# Nanobody substitutions against a Kitasatospora PqqD family chaperone

Target, a lasso peptide biosynthesis PqqD family chaperone (possibly one domain) from an unclassified Kitasatospora: MTPRVVPHVTLVRESEAAVLLDKKSGKYFRLNRLGADVFELLSAGQSPEEITETLRKRFPAARERIPEDVLRLVEQLRAARIVVDR

Starting nanobody: QVQLQESGGGTVQPGGSLKLSCSAAPEFFKRFKQIGWFRQAPGQEREFVAGIAVNGILEYYADSVKGRFTISRDNAMNAVYLQMNSVKAEDTAVYYCAATRKRRVSATAEDFAYWGQGTQVTVSS

Backbone model:
Amino acid sequence: MTPRVVPHVTLVRESEAAVLLDKKSGKYFRLNRLGADVFELLSAGQSPEEITETLRKRFPAARERIPEDVLRLVEQLRAARIVVDR
Amino acid sequence: QVQLQESGGGTVQPGGSLKLSCSAAPEFFKRFKQIGWFRQAPGQEREFVAGIAVNGILEYYADSVKGRFTISRDNAMNAVYLQMNSVKAEDTAVYYCAATRKRRVSATAEDFAYWGQGTQVTVSS
């Protein structure tokens, strides 16, 4: 139902970016500011639809791109097994 | 007829820095879903270095370059850059820019349809 972050992946926020570490695989991902916000809102339990609306308010200049970018990022995080549906 | 153009290769001392660039014509550049860098040292298979996807939101890095290399995308310049810092002798290779229009993000060379000609990076004392 709602995508949720798996417990063995951690986020370290670095000013404008964030680093995700998958402790099981050792894989390292870096997210820009928008992507870091998506990940934090997922971790806080927001659905992709809620995240989209939150970010459209925060980033008005990107409002047209945000729905697709959120969807595509969640899809990639799911494919990487960082996010699961529960 | 899509052409990726690499530049910025050369010789650099260990611990030094180098910036590689990759560009393409605007009509192709905006359609790429992922652009990345691979490298190949003599006698080795081509290996993934870094990639950038989802309009620049997501960056992927090989473990060997983590924390030393940064990939970035400039849509106004139709270019992707690889900033190489703290370079090591093992970074010596031909560096290739590669791109794909597929939505799935990959670190596997077979998933990239468009390739540049390569640019040599040599790390020597």

The site comprised a target strand (Lys27 to Leu31), the loop residue Asn32, and helical surface including Leu34, Gly35 and residues from Arg65 to Ala80. Both chains were numbered sequentially, without an antibody scheme. All structures were modelled, and every outcome was a prediction from the computed interface, not a measurement. Each candidate was built on the incumbent, the best design so far, and compared with it.

## The surface around target Arg72

The first candidate, V54R/R104K, altered CDR2 Val54, which lay against target Arg72, and CDR3 Arg104, which grazed target Gln76. Predicted affinity fell, and no reliable pose emerged. Arg54 may have been repelled by Arg72.

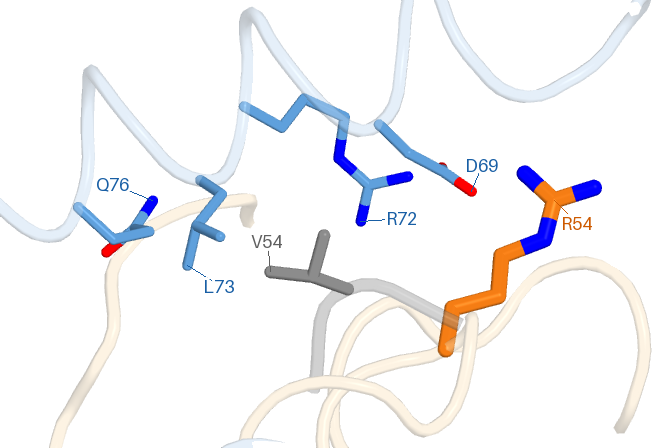
V54R overlaid on the incumbent's pose near target Asp69, Arg72, Leu73 and Gln76, with the old side chain gray, the new one orange and target residues blue. In every panel, a dashed line is a polar contact in that particular model; the description keeps to bonds found in a majority of the models.

In E59D/R103Q, CDR2 Glu59 had formed a salt bridge and a backbone hydrogen bond with target Arg30. CDR3 Arg103 had sat near target Arg72, its backbone bonded to Gln76. The modelled interface deteriorated sharply. Without a dependable pose, neither substitution could be singled out.

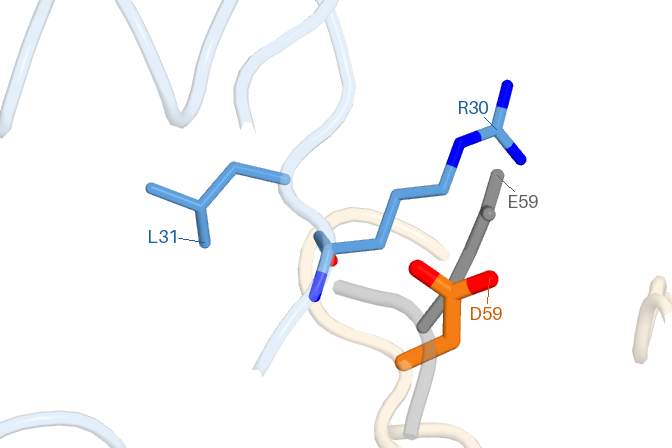
E59D beside target Arg30 and Leu31.

V54A alone trimmed the valine resting on target Arg72. Predicted affinity fell steeply and the binder's placement became uncertain, suggesting that the starting interface depended on this packing.

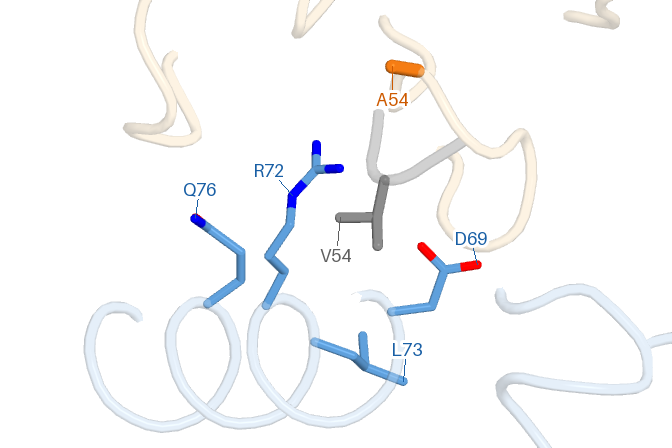
V54A overlaid on the incumbent's pose near target Asp69, Arg72, Leu73 and Gln76.

K33Q/R103F/A107R replaced CDR1 Lys33 and CDR3 Arg103, both close to target Arg72, and CDR3 Ala107, which had no stable partner. Predicted affinity rose, making this the incumbent. Gln33 hydrogen-bonded to Arg72, while Phe103 covered target Arg72, Glu75 and Gln76 and kept the backbone bond. Binder Arg104 reached target Ala79. Relief of repulsion around Arg72 plausibly outweighed placing Arg107 near target Lys27, although no substitution was isolated.

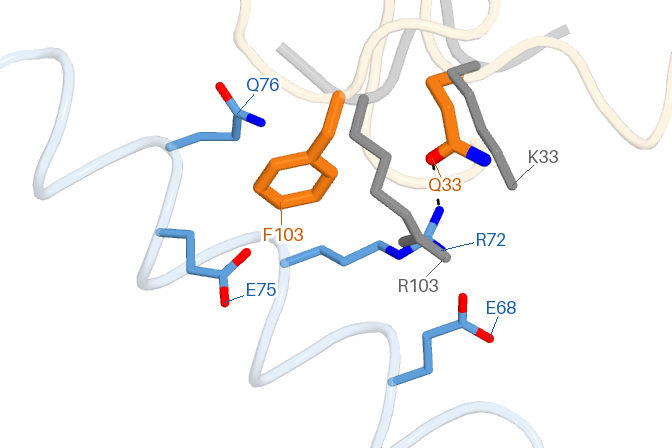
R103F and K33Q with target Glu68, Arg72, Glu75 and Gln76.

Q33Y exchanged the glutamine bonded to target Arg72 for an aromatic residue. The modelled interface deteriorated. Tyr33 leaned on Arg72 without the hydrogen bond, so a compact polar partner appeared more suitable.

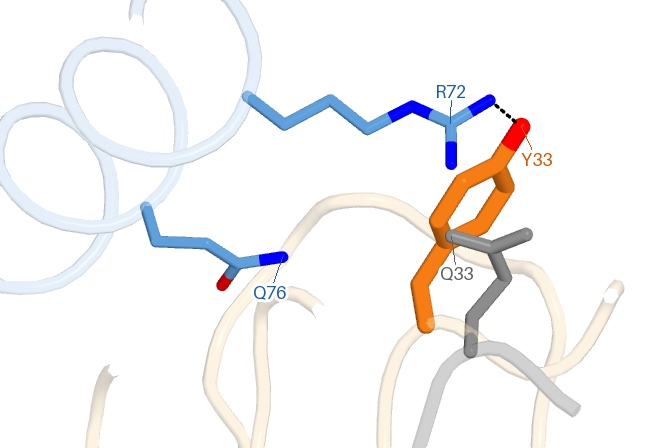
Q33Y beside target Arg72 and Gln76.

F103E/V105H changed the phenylalanine covering the target helix and CDR3 Val105, which packed against target Gln76 and bonded to it through its backbone. A large fall in predicted affinity followed. Glu103 formed a salt bridge with Arg72, and His105 met target Phe29, Ala79 and Ala80, but binder Val54 and Arg104 lost their packing. The charge pair probably could not replace the broad contact of the ring.

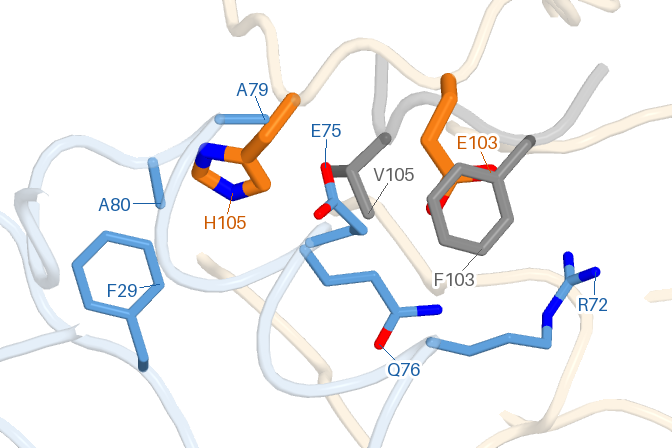
V105H and F103E among target Phe29, Arg72, Glu75, Gln76, Ala79 and Ala80.

V54S/G56A altered CDR2 Val54, then packed against target Arg72 and Leu73, and Gly56, which skimmed target Asn32. Predicted affinity fell. Ser54 hydrogen-bonded to Arg72 and Ala56 added little, while binder Phe103 and Val105 lost their backbone bonds to target Gln76. A shift in CDR3 may have cost more than the new bond supplied.

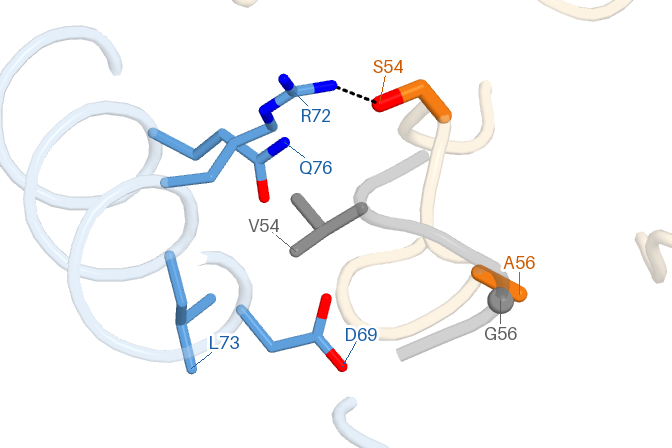
V54S and G56A near target Asp69, Arg72, Leu73 and Gln76.

## The nonpolar patches at target Phe29 and Leu34

R104K/V105P replaced the CDR3 residues contacting target Ala79 and Gln76, respectively. The modelled interface improved, and both substitutions were carried forward. Lys104 only brushed Ala79, but Pro105 settled against target Phe29 and Ala80, where its nonpolar ring may have fitted well and stiffened the loop. Binder Asn55 bonded to target Asp69, and Ile57 reached Gly35. Binder Gln33 lost its bond to Arg72, and Val54 its packing.

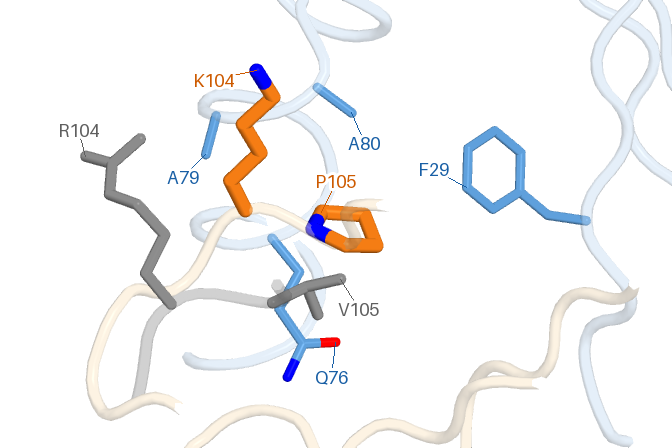
V105P and R104K with target Phe29, Gln76, Ala79 and Ala80.

P105E/R107K removed that proline along with Arg107, which by then lay against target Lys27 and bonded to the Tyr28 backbone. Predicted affinity fell markedly, with no trustworthy pose. A carboxylate probably suited the Phe29 patch poorly, and lysine may not have reproduced arginine's bond.

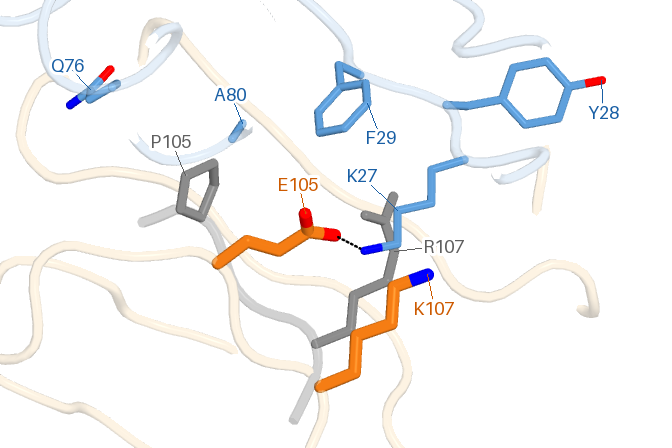
P105E and R107K near target Lys27, Tyr28, Phe29, Gln76 and Ala80.

I57D/K104L/R107Y changed the same arginine, the lysine near target Ala79, and CDR2 Ile57. The isoleucine had paired with the target Asn32 backbone and nestled against Leu34, Gly35 and Leu73. The modelled interface deteriorated severely, leaving the pose unresolved. Burying aspartate among leucines was a likely cause, though the other substitutions may have contributed.

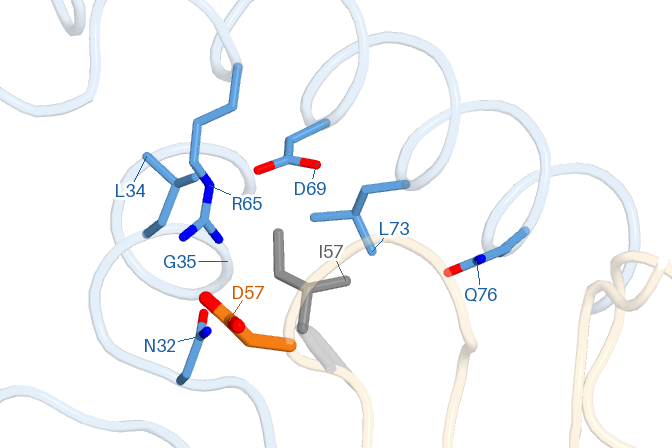
I57D overlaid on the incumbent's pose among target Asn32, Leu34, Gly35, Arg65, Asp69, Leu73 and Gln76.

V54A/I57L combined a different replacement of that isoleucine with trimming of Val54, now only marginally touching target Arg72. Predicted affinity rose, and the candidate became the incumbent. Leu57 kept the isoleucine's contacts and added target Asp69, perhaps filling the site better. Binder Asn55 traded its Asp69 bond for a backbone bond to target Arg65, and framework Tyr61 left the target strand. Ala54 made no lasting contact. Unlike in the starting design, the valine had little packing to lose, which may explain the tolerance.

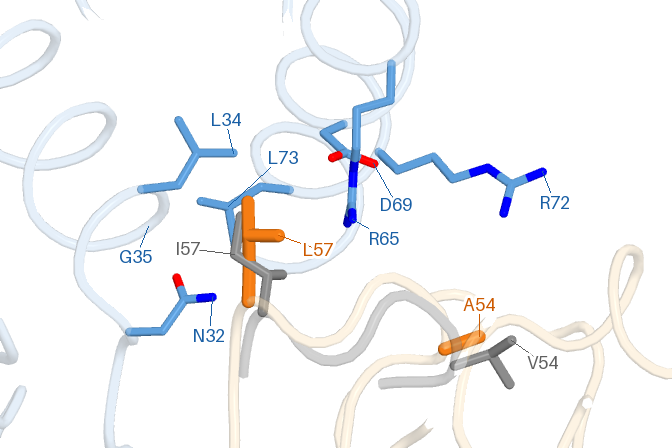
I57L and V54A with target Asn32, Leu34, Gly35, Arg65, Asp69, Arg72 and Leu73.

## The polar contacts along the target helix and strand

Q33E/N55Y replaced Gln33, then loosely adjoining target Arg72 and Gln76, and CDR2 Asn55, whose backbone bonded to target Arg65. Predicted affinity fell substantially. Glu33 gained a salt bridge to Arg72 and a hydrogen bond to Gln76, while Tyr55 lay against target Glu68 and bonded to Arg72. However, the Arg65 bond disappeared and binder Leu57 lost its packing on Asn32, suggesting that CDR2 had been displaced.

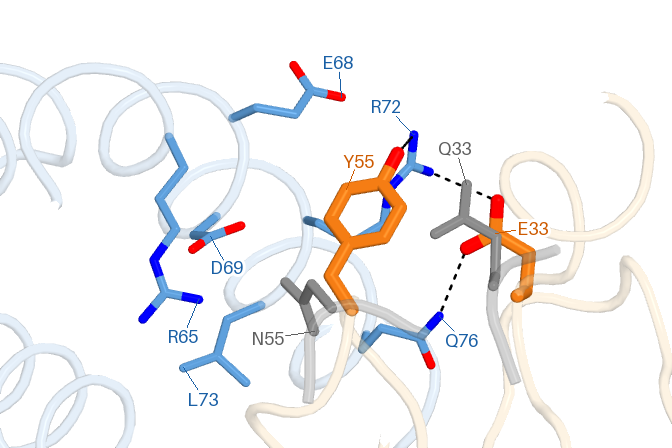
N55Y and Q33E among target Arg65, Glu68, Asp69, Arg72, Leu73 and Gln76.

E59T changed Glu59, which by this stage held target Arg30 only through a backbone hydrogen bond. The modelled interface improved, and the substitution was retained. Thr59 preserved the bond, and binder Tyr61 regained contact with Arg30. With no salt bridge to sacrifice, threonine's preference for strand conformations may have steadied the pairing.

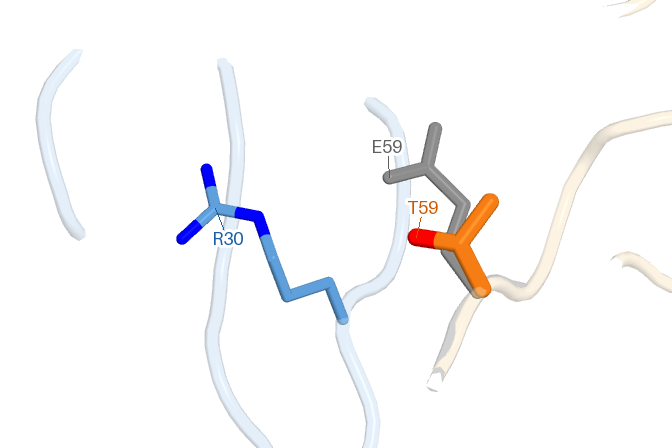
E59T beside target Arg30.

F103R/F112W altered CDR3 Phe103, packed against target Glu75 and Gln76, and Phe112, which had no consistent target contact. Predicted affinity fell. Arg103 retained only the Glu75 contact, Trp112 stayed off the target, and binder Gln33 lost a bond to Arg72 that had re-formed. Returning positive charge near Arg72 was the likelier cause.

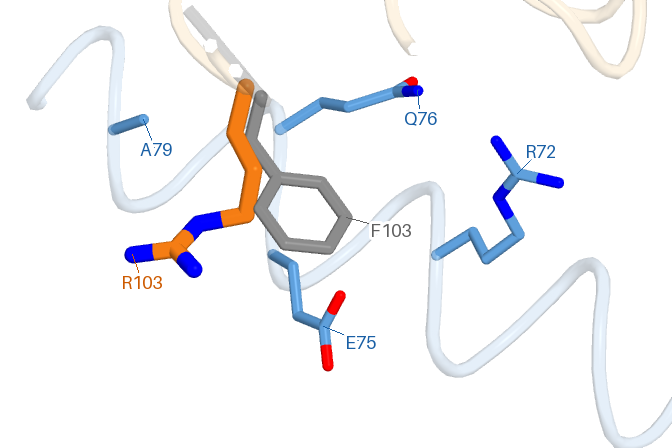
F103R with target Arg72, Glu75, Gln76 and Ala79.

N55Y/T59E changed the CDR2 residues whose backbones bonded to target Arg65 and Arg30. The modelled interface deteriorated greatly, and no credible pose was found. Because Glu59 had been tolerated in the otherwise identical preceding incumbent, the bulky Tyr55 was probably the main liability.

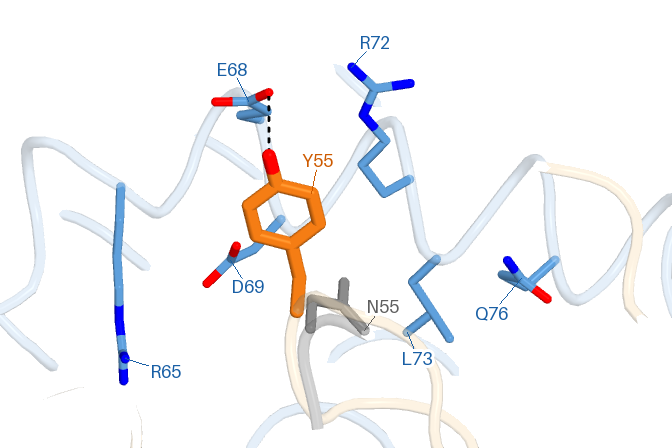
N55Y near target Arg65, Glu68, Asp69, Arg72, Leu73 and Gln76.

Q34F/A53D/F103R replaced CDR1 Gln34 and CDR2 Ala53, both at the fringe of target Gln76, together with the phenylalanine on Glu75 and Gln76. Predicted affinity fell sharply, and the pose was undetermined. The loss exceeded that of F103R/F112W, suggesting an added cost from bulk or charge near Gln76.

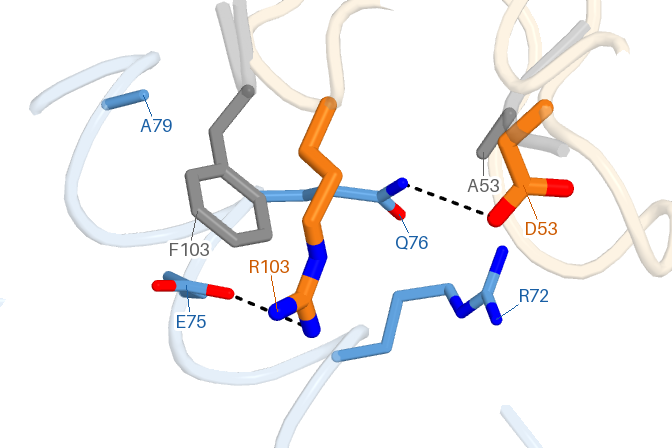
F103R and A53D near target Arg72, Glu75, Gln76 and Ala79.

## The whole interface

The best design carried K33Q/V54A/I57L/E59T/R103F/R104K/V105P/A107R. Its interface was modelled with confidence, and its predicted affinity was far above that of the start.

Final nanobody: QVQLQESGGGTVQPGGSLKLSCSAAPEFFKRFQQIGWFRQAPGQEREFVAGIAANGLLTYYADSVKGRFTISRDNAMNAVYLQMNSVKAEDTAVYYCAATRKFKPSRTAEDFAYWGQGTQVTVSS

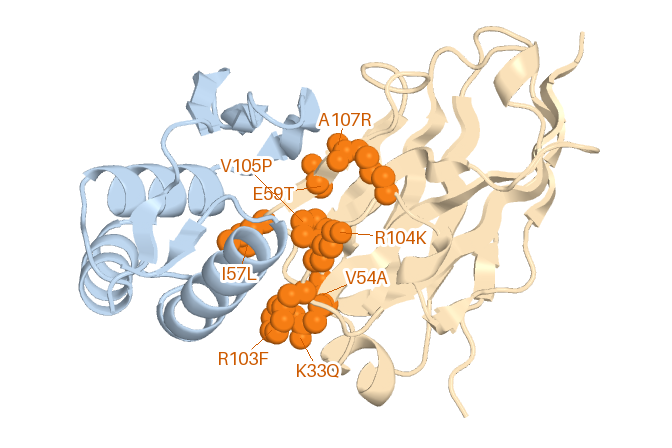
The final complex, with the target pale blue, the binder pale orange and side chains differing from the start as orange spheres.

The predictions favored a CDR2 paired with the target backbone, binder position 57 to Asn32 and position 59 to Arg30. Leucine suited 57, against target Leu34 and Leu73, and threonine suited 59. Binder Leu58 and Tyr60 covered target Phe29, with framework Tyr61 and Lys66 against Tyr28, although these were never varied.

Along the target helix, the predictions favored neutral, polar Gln33 facing Arg72, compact Asn55 at Arg65, and aromatic Phe103 over Glu75 and Gln76. Binder Lys104 lay on target Ala79, nonpolar Pro105 met Phe29 and Ala80, and Arg107 bonded to the Tyr28 backbone. Most of these residues arrived in combination, so their individual contributions remained uncertain.

The models argued against positive charge near target Arg72, acidic residues at binder positions 57 and 105, tyrosine at 33 or 55, and trimming position 54 while it still provided packing. Neither candidate that added a salt bridge to Arg72 raised predicted affinity, and both gave up packing elsewhere.